The target is the flagellar assembly factor FliW from Planctomycetota, possibly a single domain of it.

Target sequence: MEQKKMETLKTEKLGELGYNKEDIIRFEDGIVGYEELKQFILVNFPDCRPFEWLVSVDNPLVALPVINPVPLFTDYDPLKKIDDVSALEMGNKEKVEIFCIVNIGDDASNVTINLKGPILVNMINNKGKQFVLTDDYYALHYPLVQKNA

Starting nanobody, numbered sequentially along the chain: QVQLQESGGGLVQAGGSLRLSCAASGRLDIFSRIGWFRQAPGKEREFVATVDLDDDRIVYADFVKGRFTLSRDNAKNMVYLQMNSLKPEDTAVYYCGAGWGLKFLRGRIELPYWGQGTQVTVSS

Structure prediction before any mutation:
Amino acid sequence: MEQKKMETLKTEKLGELGYNKEDIIRFEDGIVGYEELKQFILVNFPDCRPFEWLVSVDNPLVALPVINPVPLFTDYDPLKKIDDVSALEMGNKEKVEIFCIVNIGDDASNVTINLKGPILVNMINNKGKQFVLTDDYYALHYPLVQKNA
Amino acid sequence: QVQLQESGGGLVQAGGSLRLSCAASGRLDIFSRIGWFRQAPGKEREFVATVDLDDDRIVYADFVKGRFTLSRDNAKNMVYLQMNSLKPEDTAVYYCGAGWGLKFLRGRIELPYWGQGTQVTVSS
Repeated sequence: MEQKKMETLKTEKLGELGYNKEDIIRFEDGIVGYEELKQFILVNFPDCRPFEWLVSVDNPLVALPVINPVPLFTDYDPLKKIDDVSALEMGNKEKVEIFCIVNIGDDASNVTINLKGPILVNMINNKGKQFVLTDDYYALHYPLVQKNA
Repeated sequence: QVQLQESGGGLVQAGGSLRLSCAASGRLDIFSRIGWFRQAPGKEREFVATVDLDDDRIVYADFVKGRFTLSRDNAKNMVYLQMNSLKPEDTAVYYCGAGWGLKFLRGRIELPYWGQGTQVTVSS
């Protein structure tokens, strides 16, 4: 009967964020290092492309910068390296997006991407899961910008 | 992955004009901003102008006061800085830089990748 109202999330780093409950991405196993945090929202800002943020609804001090690597790195195909995606409840009409955590560090010239720990989100049902790839094919600290000498 | 090559610098008398060019190539799709910084001898690097690669909004440093104009030619991946009414205090090496709008996170514009620079000298 009542329409869902826009919820408000107060974060220290990103300010006040509005979201709807249907925007929540549920991570049943959490994210590595944050296994207790099960509910996140994905936020982007106009002046921050290509970076986006996974912000915990349960603990808004936790805001993880992420990037979708697929449009940027044509050789990145982690689905070929993952044995079991059943936790995402994928069907034949489903849309899966891939995100990788970014380490911005102290110097913006040293941005690295965790290609070894892809986060997959089923955008139809908002189920998410981080996978840890076991081979050495993809790097844990892949530089976003290759530095010249 | 990205190459930024500045050109168009030189010696000019006060009141004169120069047009700087930045030829950009390679992986520009990983950046959200491109623009110009300058550095005079013995001084810190100074922001001049940047453009957002998605919506073309341009930000100028306060000292520009309408004397410089930044423009893009997207088909050629060129960024230009038209500098008019030049003053001796505009003497510096001018760099084309690329980066991201991390201003909200770090309190400043970050252009961590830049070219070799082009010298501008304004004589009185």

Every structure here, and every rise, fall or tie in rank, is computed rather than measured.

I109->N, in the binder's CDR3, ranks lower than the starting design. I109 has no consistent contact with the target, yet with asparagine the complex cannot be placed reliably. The contacts do not explain this, though the isoleucine may support the loop's own shape.

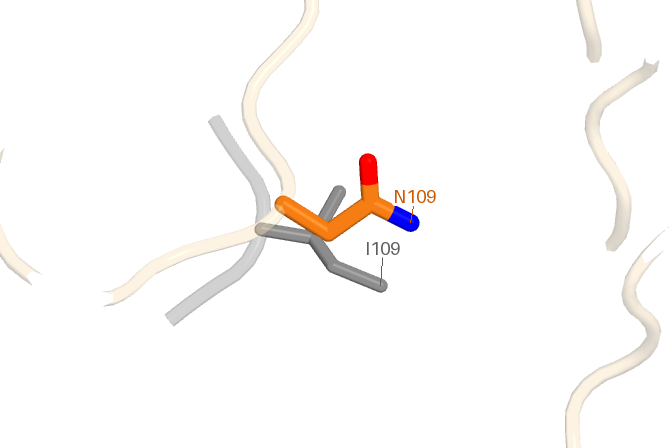
I109->N, with no target residue near enough to draw; close-ups show old side chains in gray, new ones in orange and target residues in blue. These views use one predicted model apiece and draw its polar contacts as dashes; some don't hold up in repeat predictions, and the text doesn't count them.

L102->Q, also in CDR3, leaves the rank about where it was. Leucine lies against target F51, whereas glutamine's listed contact is a backbone hydrogen bond to target D47. A polar contact apparently makes up for a hydrophobic one, and the parent keeps its leucine.

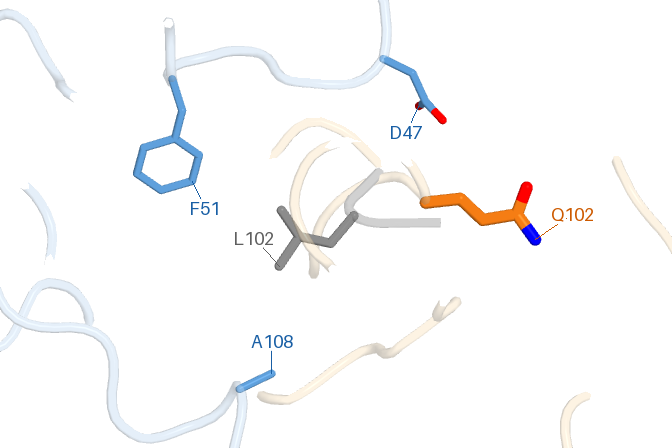
L102->Q with target D47, F51 and A108.

With R27->L in CDR1, the variant ranks lower. The arginine hydrogen-bonds to the backbone of target L72, which a leucine side chain cannot do. The modelled binding mode becomes uncertain, suggesting that this bond helps position CDR1.

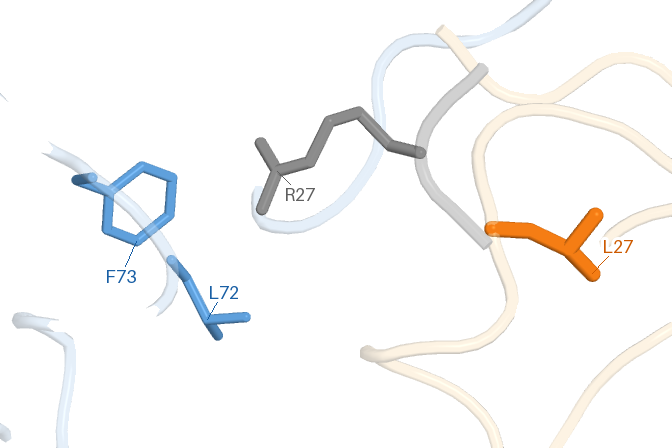
R27->L beside target L72 and F73.

D52->N in CDR2 ranks higher and becomes the parent. The aspartate sits close to target D47, putting two negative charges together. Asparagine is about the same size but neutral, and it hydrogen-bonds to D47, while binder S32 gains a bond to that residue's backbone. Turning repulsion into attraction is the likely benefit.

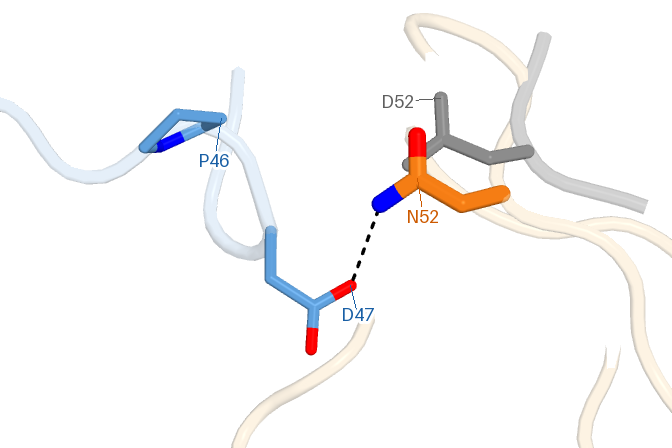
D52->N near target P46 and D47.

The CDR3 change G101->S also ranks higher and is carried forward. Glycine makes a backbone-to-backbone hydrogen bond with target D47, and serine rests against that residue instead. Further along the loop, binder L105 gains target F51 and P65, and binder R106 reaches target I104. Binder I30 loses target L144, binder W100 loses target V111, and the new bond from binder S32 disappears. Serine, less flexible than glycine, may settle the loop closer to the hydrophobic surface.

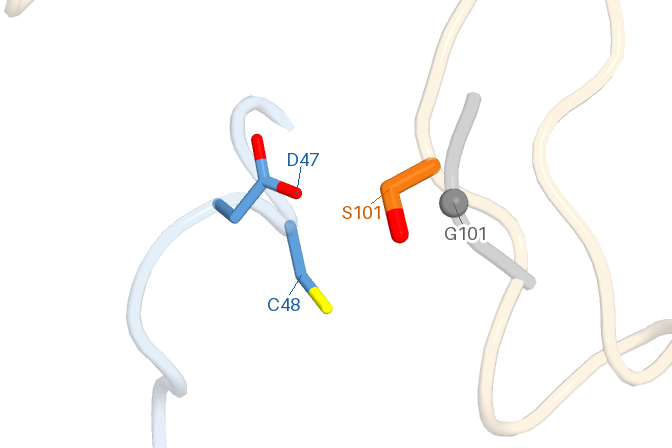
G101->S with target D47 and C48.

I30->V/F31->W, a pair in CDR1, ranks far lower. In the parent, I30 touches target L72 and V145, while F31 meets V145 and makes a backbone hydrogen bond to target R49. The variant yields no dependable complex. Shortening one side chain and enlarging its neighbor may spoil a close fit, but their effects cannot be separated.

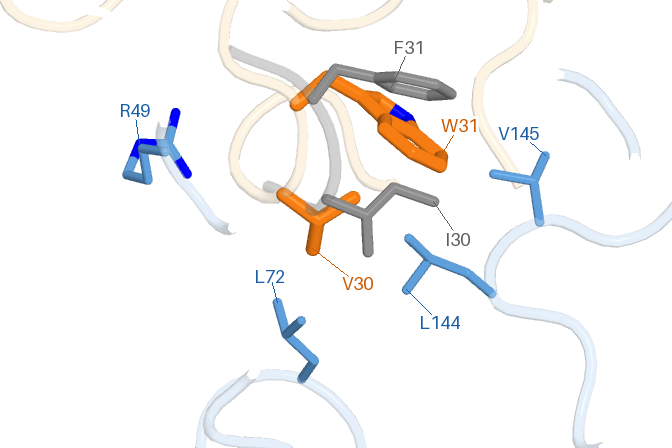
I30->V/F31->W laid onto the parent's pose, with target R49, L72, L144 and V145.

K103->A in CDR3 ranks lower. The lysine only grazes target C48, and alanine makes no lasting contact. Binder I30 and W100 recover their lost partners, but binder F104 leaves target F45, and binder L105 leaves target F51 and P65. The lysine may therefore matter mainly for how its hydrophobic neighbors are presented.

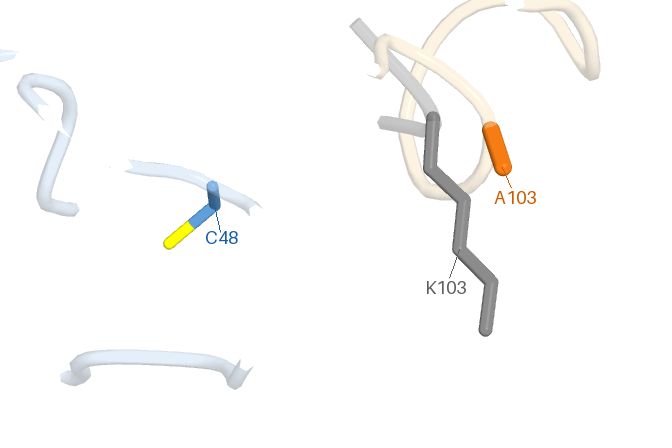
K103->A next to target C48.

For W100->Y in CDR3, the rank is far lower. Tryptophan spans a hydrophobic patch formed by target P50, F51, L144 and V145, and with tyrosine the binder's placement is unreliable. A single ring probably covers too little of this patch.

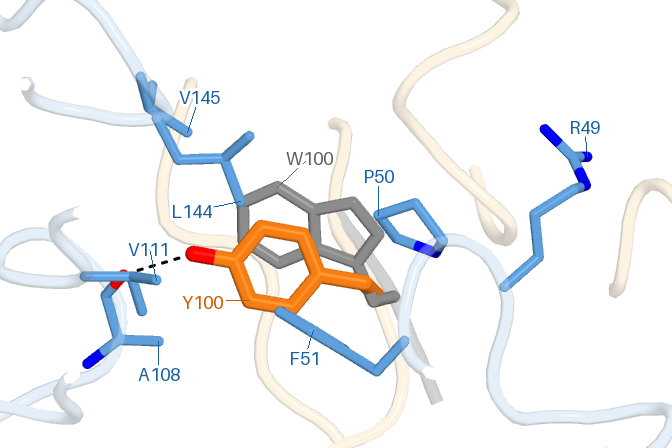
W100->Y among target R49, P50, F51, A108, V111, L144 and V145.

The CDR3 pair L105->F/P112->R ranks far lower. Binder L105 nestles among target F51, W53, P65 and I104, and binder P112 lies against target A108 and S109. Both replacements are bulkier, and arginine adds a charge. No convincing complex emerges, and this variant alone cannot show which change is responsible.

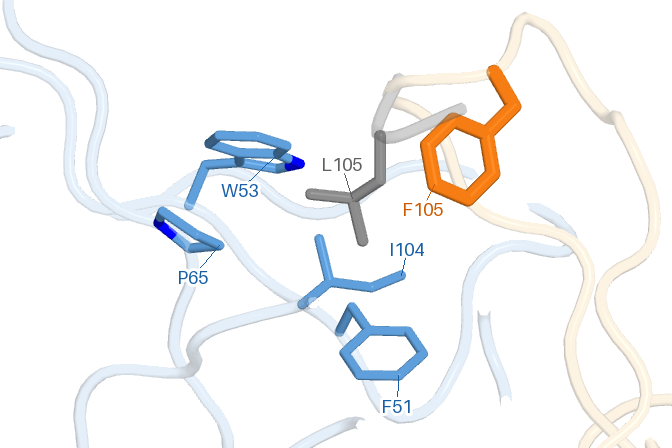
L105->F laid onto the parent's pose, with target F51, W53, P65 and I104.

W100->F/R106->L, again in CDR3, ranks far below the parent, with no trustworthy binding mode. It shrinks the ring over the target's P50 and F51 patch. It also removes an arginine that contacts target I104 and D107 and hydrogen-bonds to the backbone of target D106. The result fits a need for tryptophan at binder position 100, although the lost arginine could contribute.

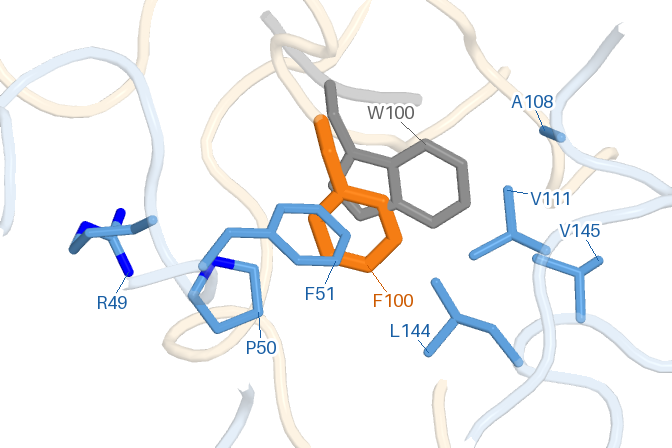
W100->F with target R49, P50, F51, A108, V111, L144 and V145.

I109->N, repeated on the current parent, ranks far lower. Neither residue holds a contact with the target. Elsewhere, binder R33 loses its salt bridge to target D47 and binder R106 leaves target D107, while framework Q1 picks up target Q146. These distant effects again suggest a structural role for the isoleucine.

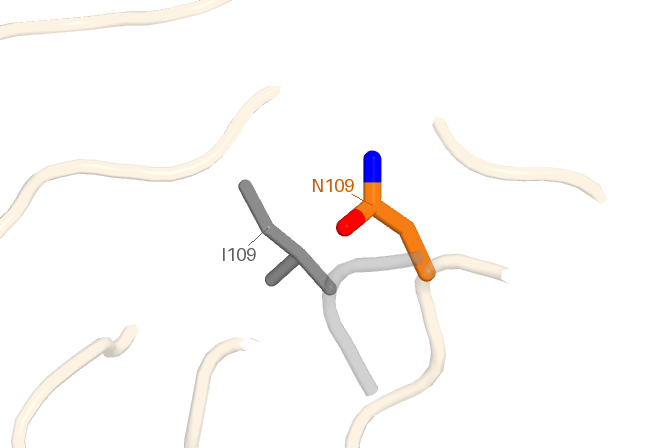
I109->N, with no target residue close enough to be drawn.

E110->F in CDR3 gives a far lower rank. The glutamate rests against target A108, and with phenylalanine the complex is no longer predicted with confidence. A rigid aromatic ring may fit poorly beside this target loop.

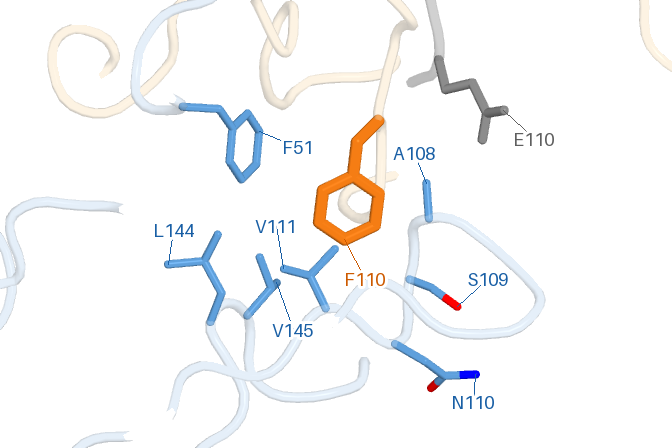
E110->F laid onto the parent's pose, with target F51, A108, S109, N110, V111, L144 and V145.

With S32->D in CDR1, the design ranks far lower. Serine lies against target R49 and hydrogen-bonds to its backbone. Aspartate might seem a good partner for an arginine, but it lacks serine's donor hydroxyl and brings negative charge near target D47. Either could explain why the variant finds no reliable placement.

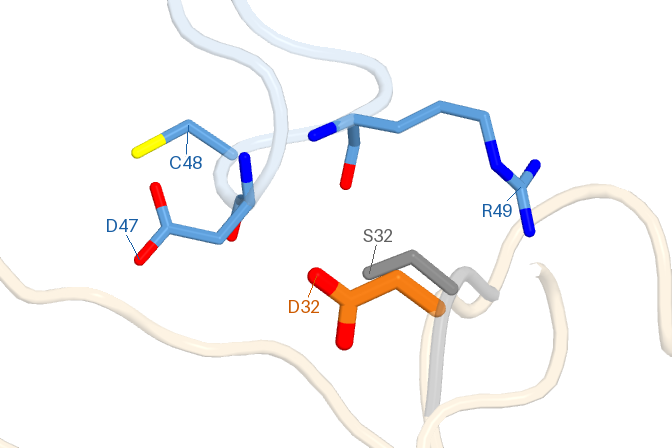
S32->D beside target D47, C48 and R49.

F104->W/R106->K in CDR3 ranks level with the parent and is not kept. Binder F104 contacts target L14, F45, C48 and W53; tryptophan retains W53 but trades the others for target F51 and I104. Binder L105 loses target F51, W53 and P65, so the larger ring seems to take over its neighbor's site. The lysine keeps none of R106's contacts, while binder W100 gains target V111 and binder K103 gains target F45. Gains and losses appear to cancel.

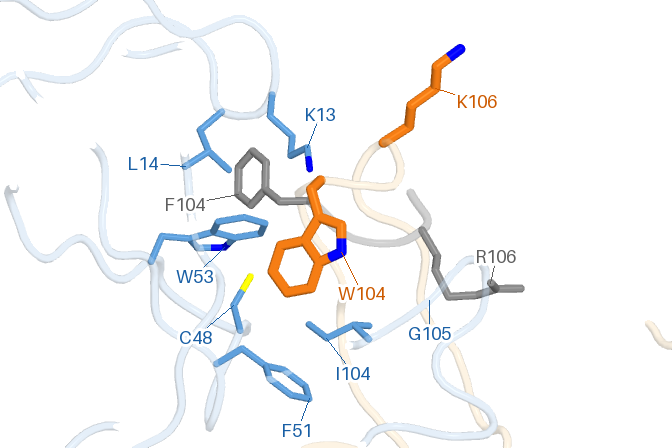
F104->W/R106->K with target K13, L14, C48, F51, W53, I104 and G105.

F104->Y/L105->F, in the same stretch, ranks higher, and both changes join the parent. Each keeps its target partners: L14, F45, C48 and W53 for the tyrosine, and F51, W53, P65 and I104 for the phenylalanine. Binder R106 loses target I104 and its bond to the target D106 backbone. The larger side chains may fill the same sites more fully, though neither can be credited alone. Since F105 is accommodated here, P112->R becomes the likelier cause of the earlier pair's drop.

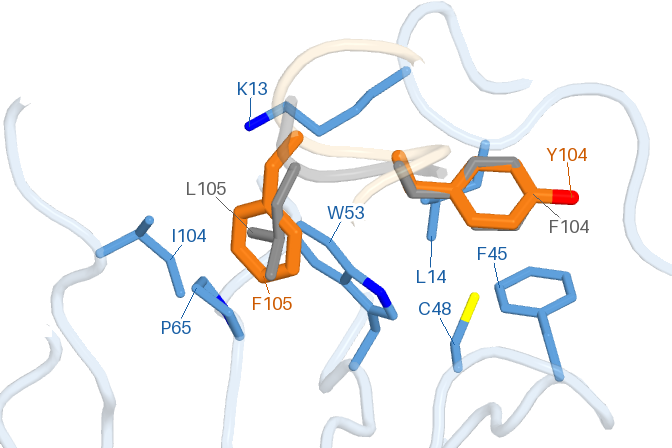
F104->Y/L105->F among target K13, L14, F45, C48, W53, P65 and I104.

P112->A in CDR3 ranks higher and is retained. Alanine keeps the proline's contact with target A108 but gives up target S109, and binder Y113 also loses its contact and hydrogen bond there. Meanwhile binder I30 regains target L144, and binder R106 comes against target D106. The contacts give no clear reason for the gain, but a small residue without proline's ring may let the loop settle better.

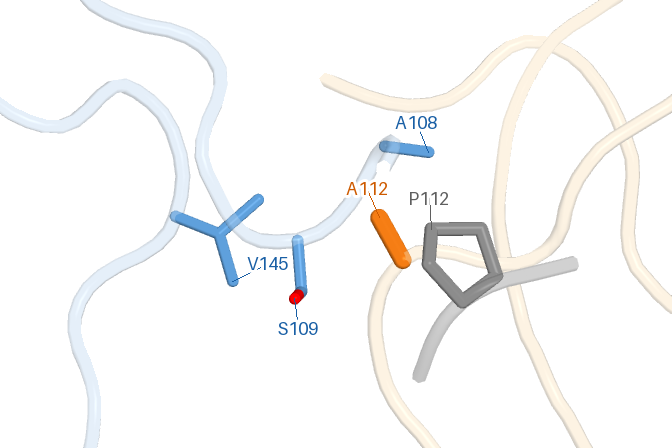
P112->A with target A108, S109 and V145.

E110->F, tried on this newer parent, ranks far lower. The glutamate now both touches target A108 and hydrogen-bonds to its backbone, whereas phenylalanine only brushes it. The binder shifts on the target: its R33 loses the salt bridge to target D47, its I30 leaves target L144, and its K103 replaces Y104 against target F45. Both attempts suggest that an aromatic ring here unsettles the wider interface.

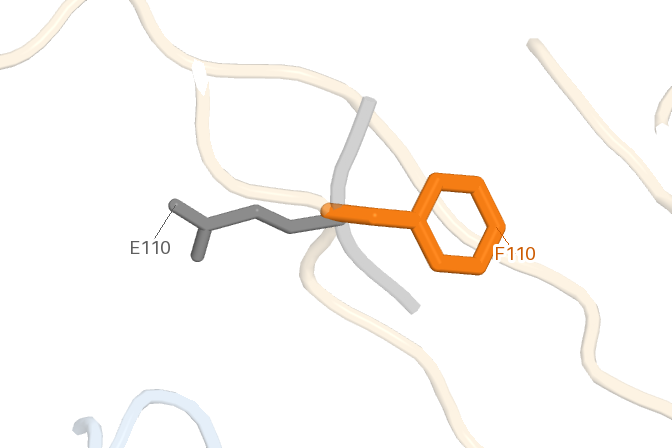
E110->F with the parent laid onto the new pose, and no target residue near enough to draw.

The best design overall carries D52->N/G101->S/F104->Y/L105->F/P112->A. It ranks far higher than the start, and its interface is predicted with confidence.

Final sequence: QVQLQESGGGLVQAGGSLRLSCAASGRLDIFSRIGWFRQAPGKEREFVATVNLDDDRIVYADFVKGRFTLSRDNAKNMVYLQMNSLKPEDTAVYYCGAGWSLKYFRGRIELAYWGQGTQVTVSS

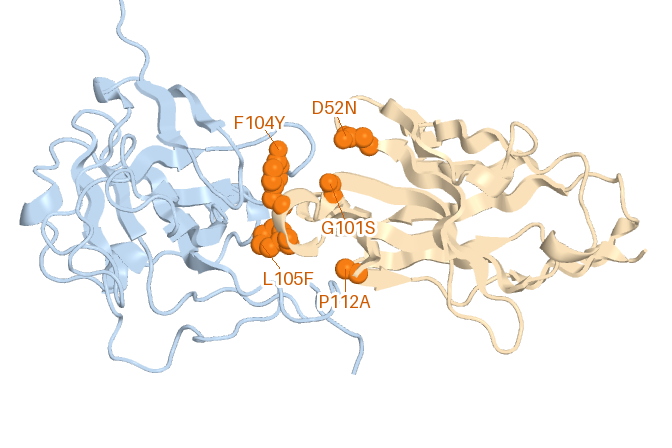
The final complex, with the target in pale blue, the binder in pale orange and side chains that differ from the start as orange spheres.

Against FliW, the predictions favor a CDR3 that covers the hydrophobic surface around target F51 and W53 with aromatic rings. Binder W100 bridges target P50, F51, L144 and V145, and both variants with a smaller ring there rank far lower. Binder Y104 and F105, favored as a pair, share target W53 and extend the cover to target L14, F45, P65 and I104. In CDR1, I30 and F31 add hydrophobic contact around target V145.

Around target D47 and R49, the predictions favor matched charges and hydrogen bonds. Binder R33 and neutral N52 engage D47, with a small serine at 101 alongside, while binder S32 and D54 engage R49. Acidic residues at binder positions 32 and 52 are disfavored. At the edges, binder R27 bonds to the target L72 backbone, and binder E110 and a small residue at 112 suit target A108. The predictions argue against leucine at 27 and phenylalanine at 110, and for keeping binder K103 and I109, which seem to matter despite making little or no contact with the target.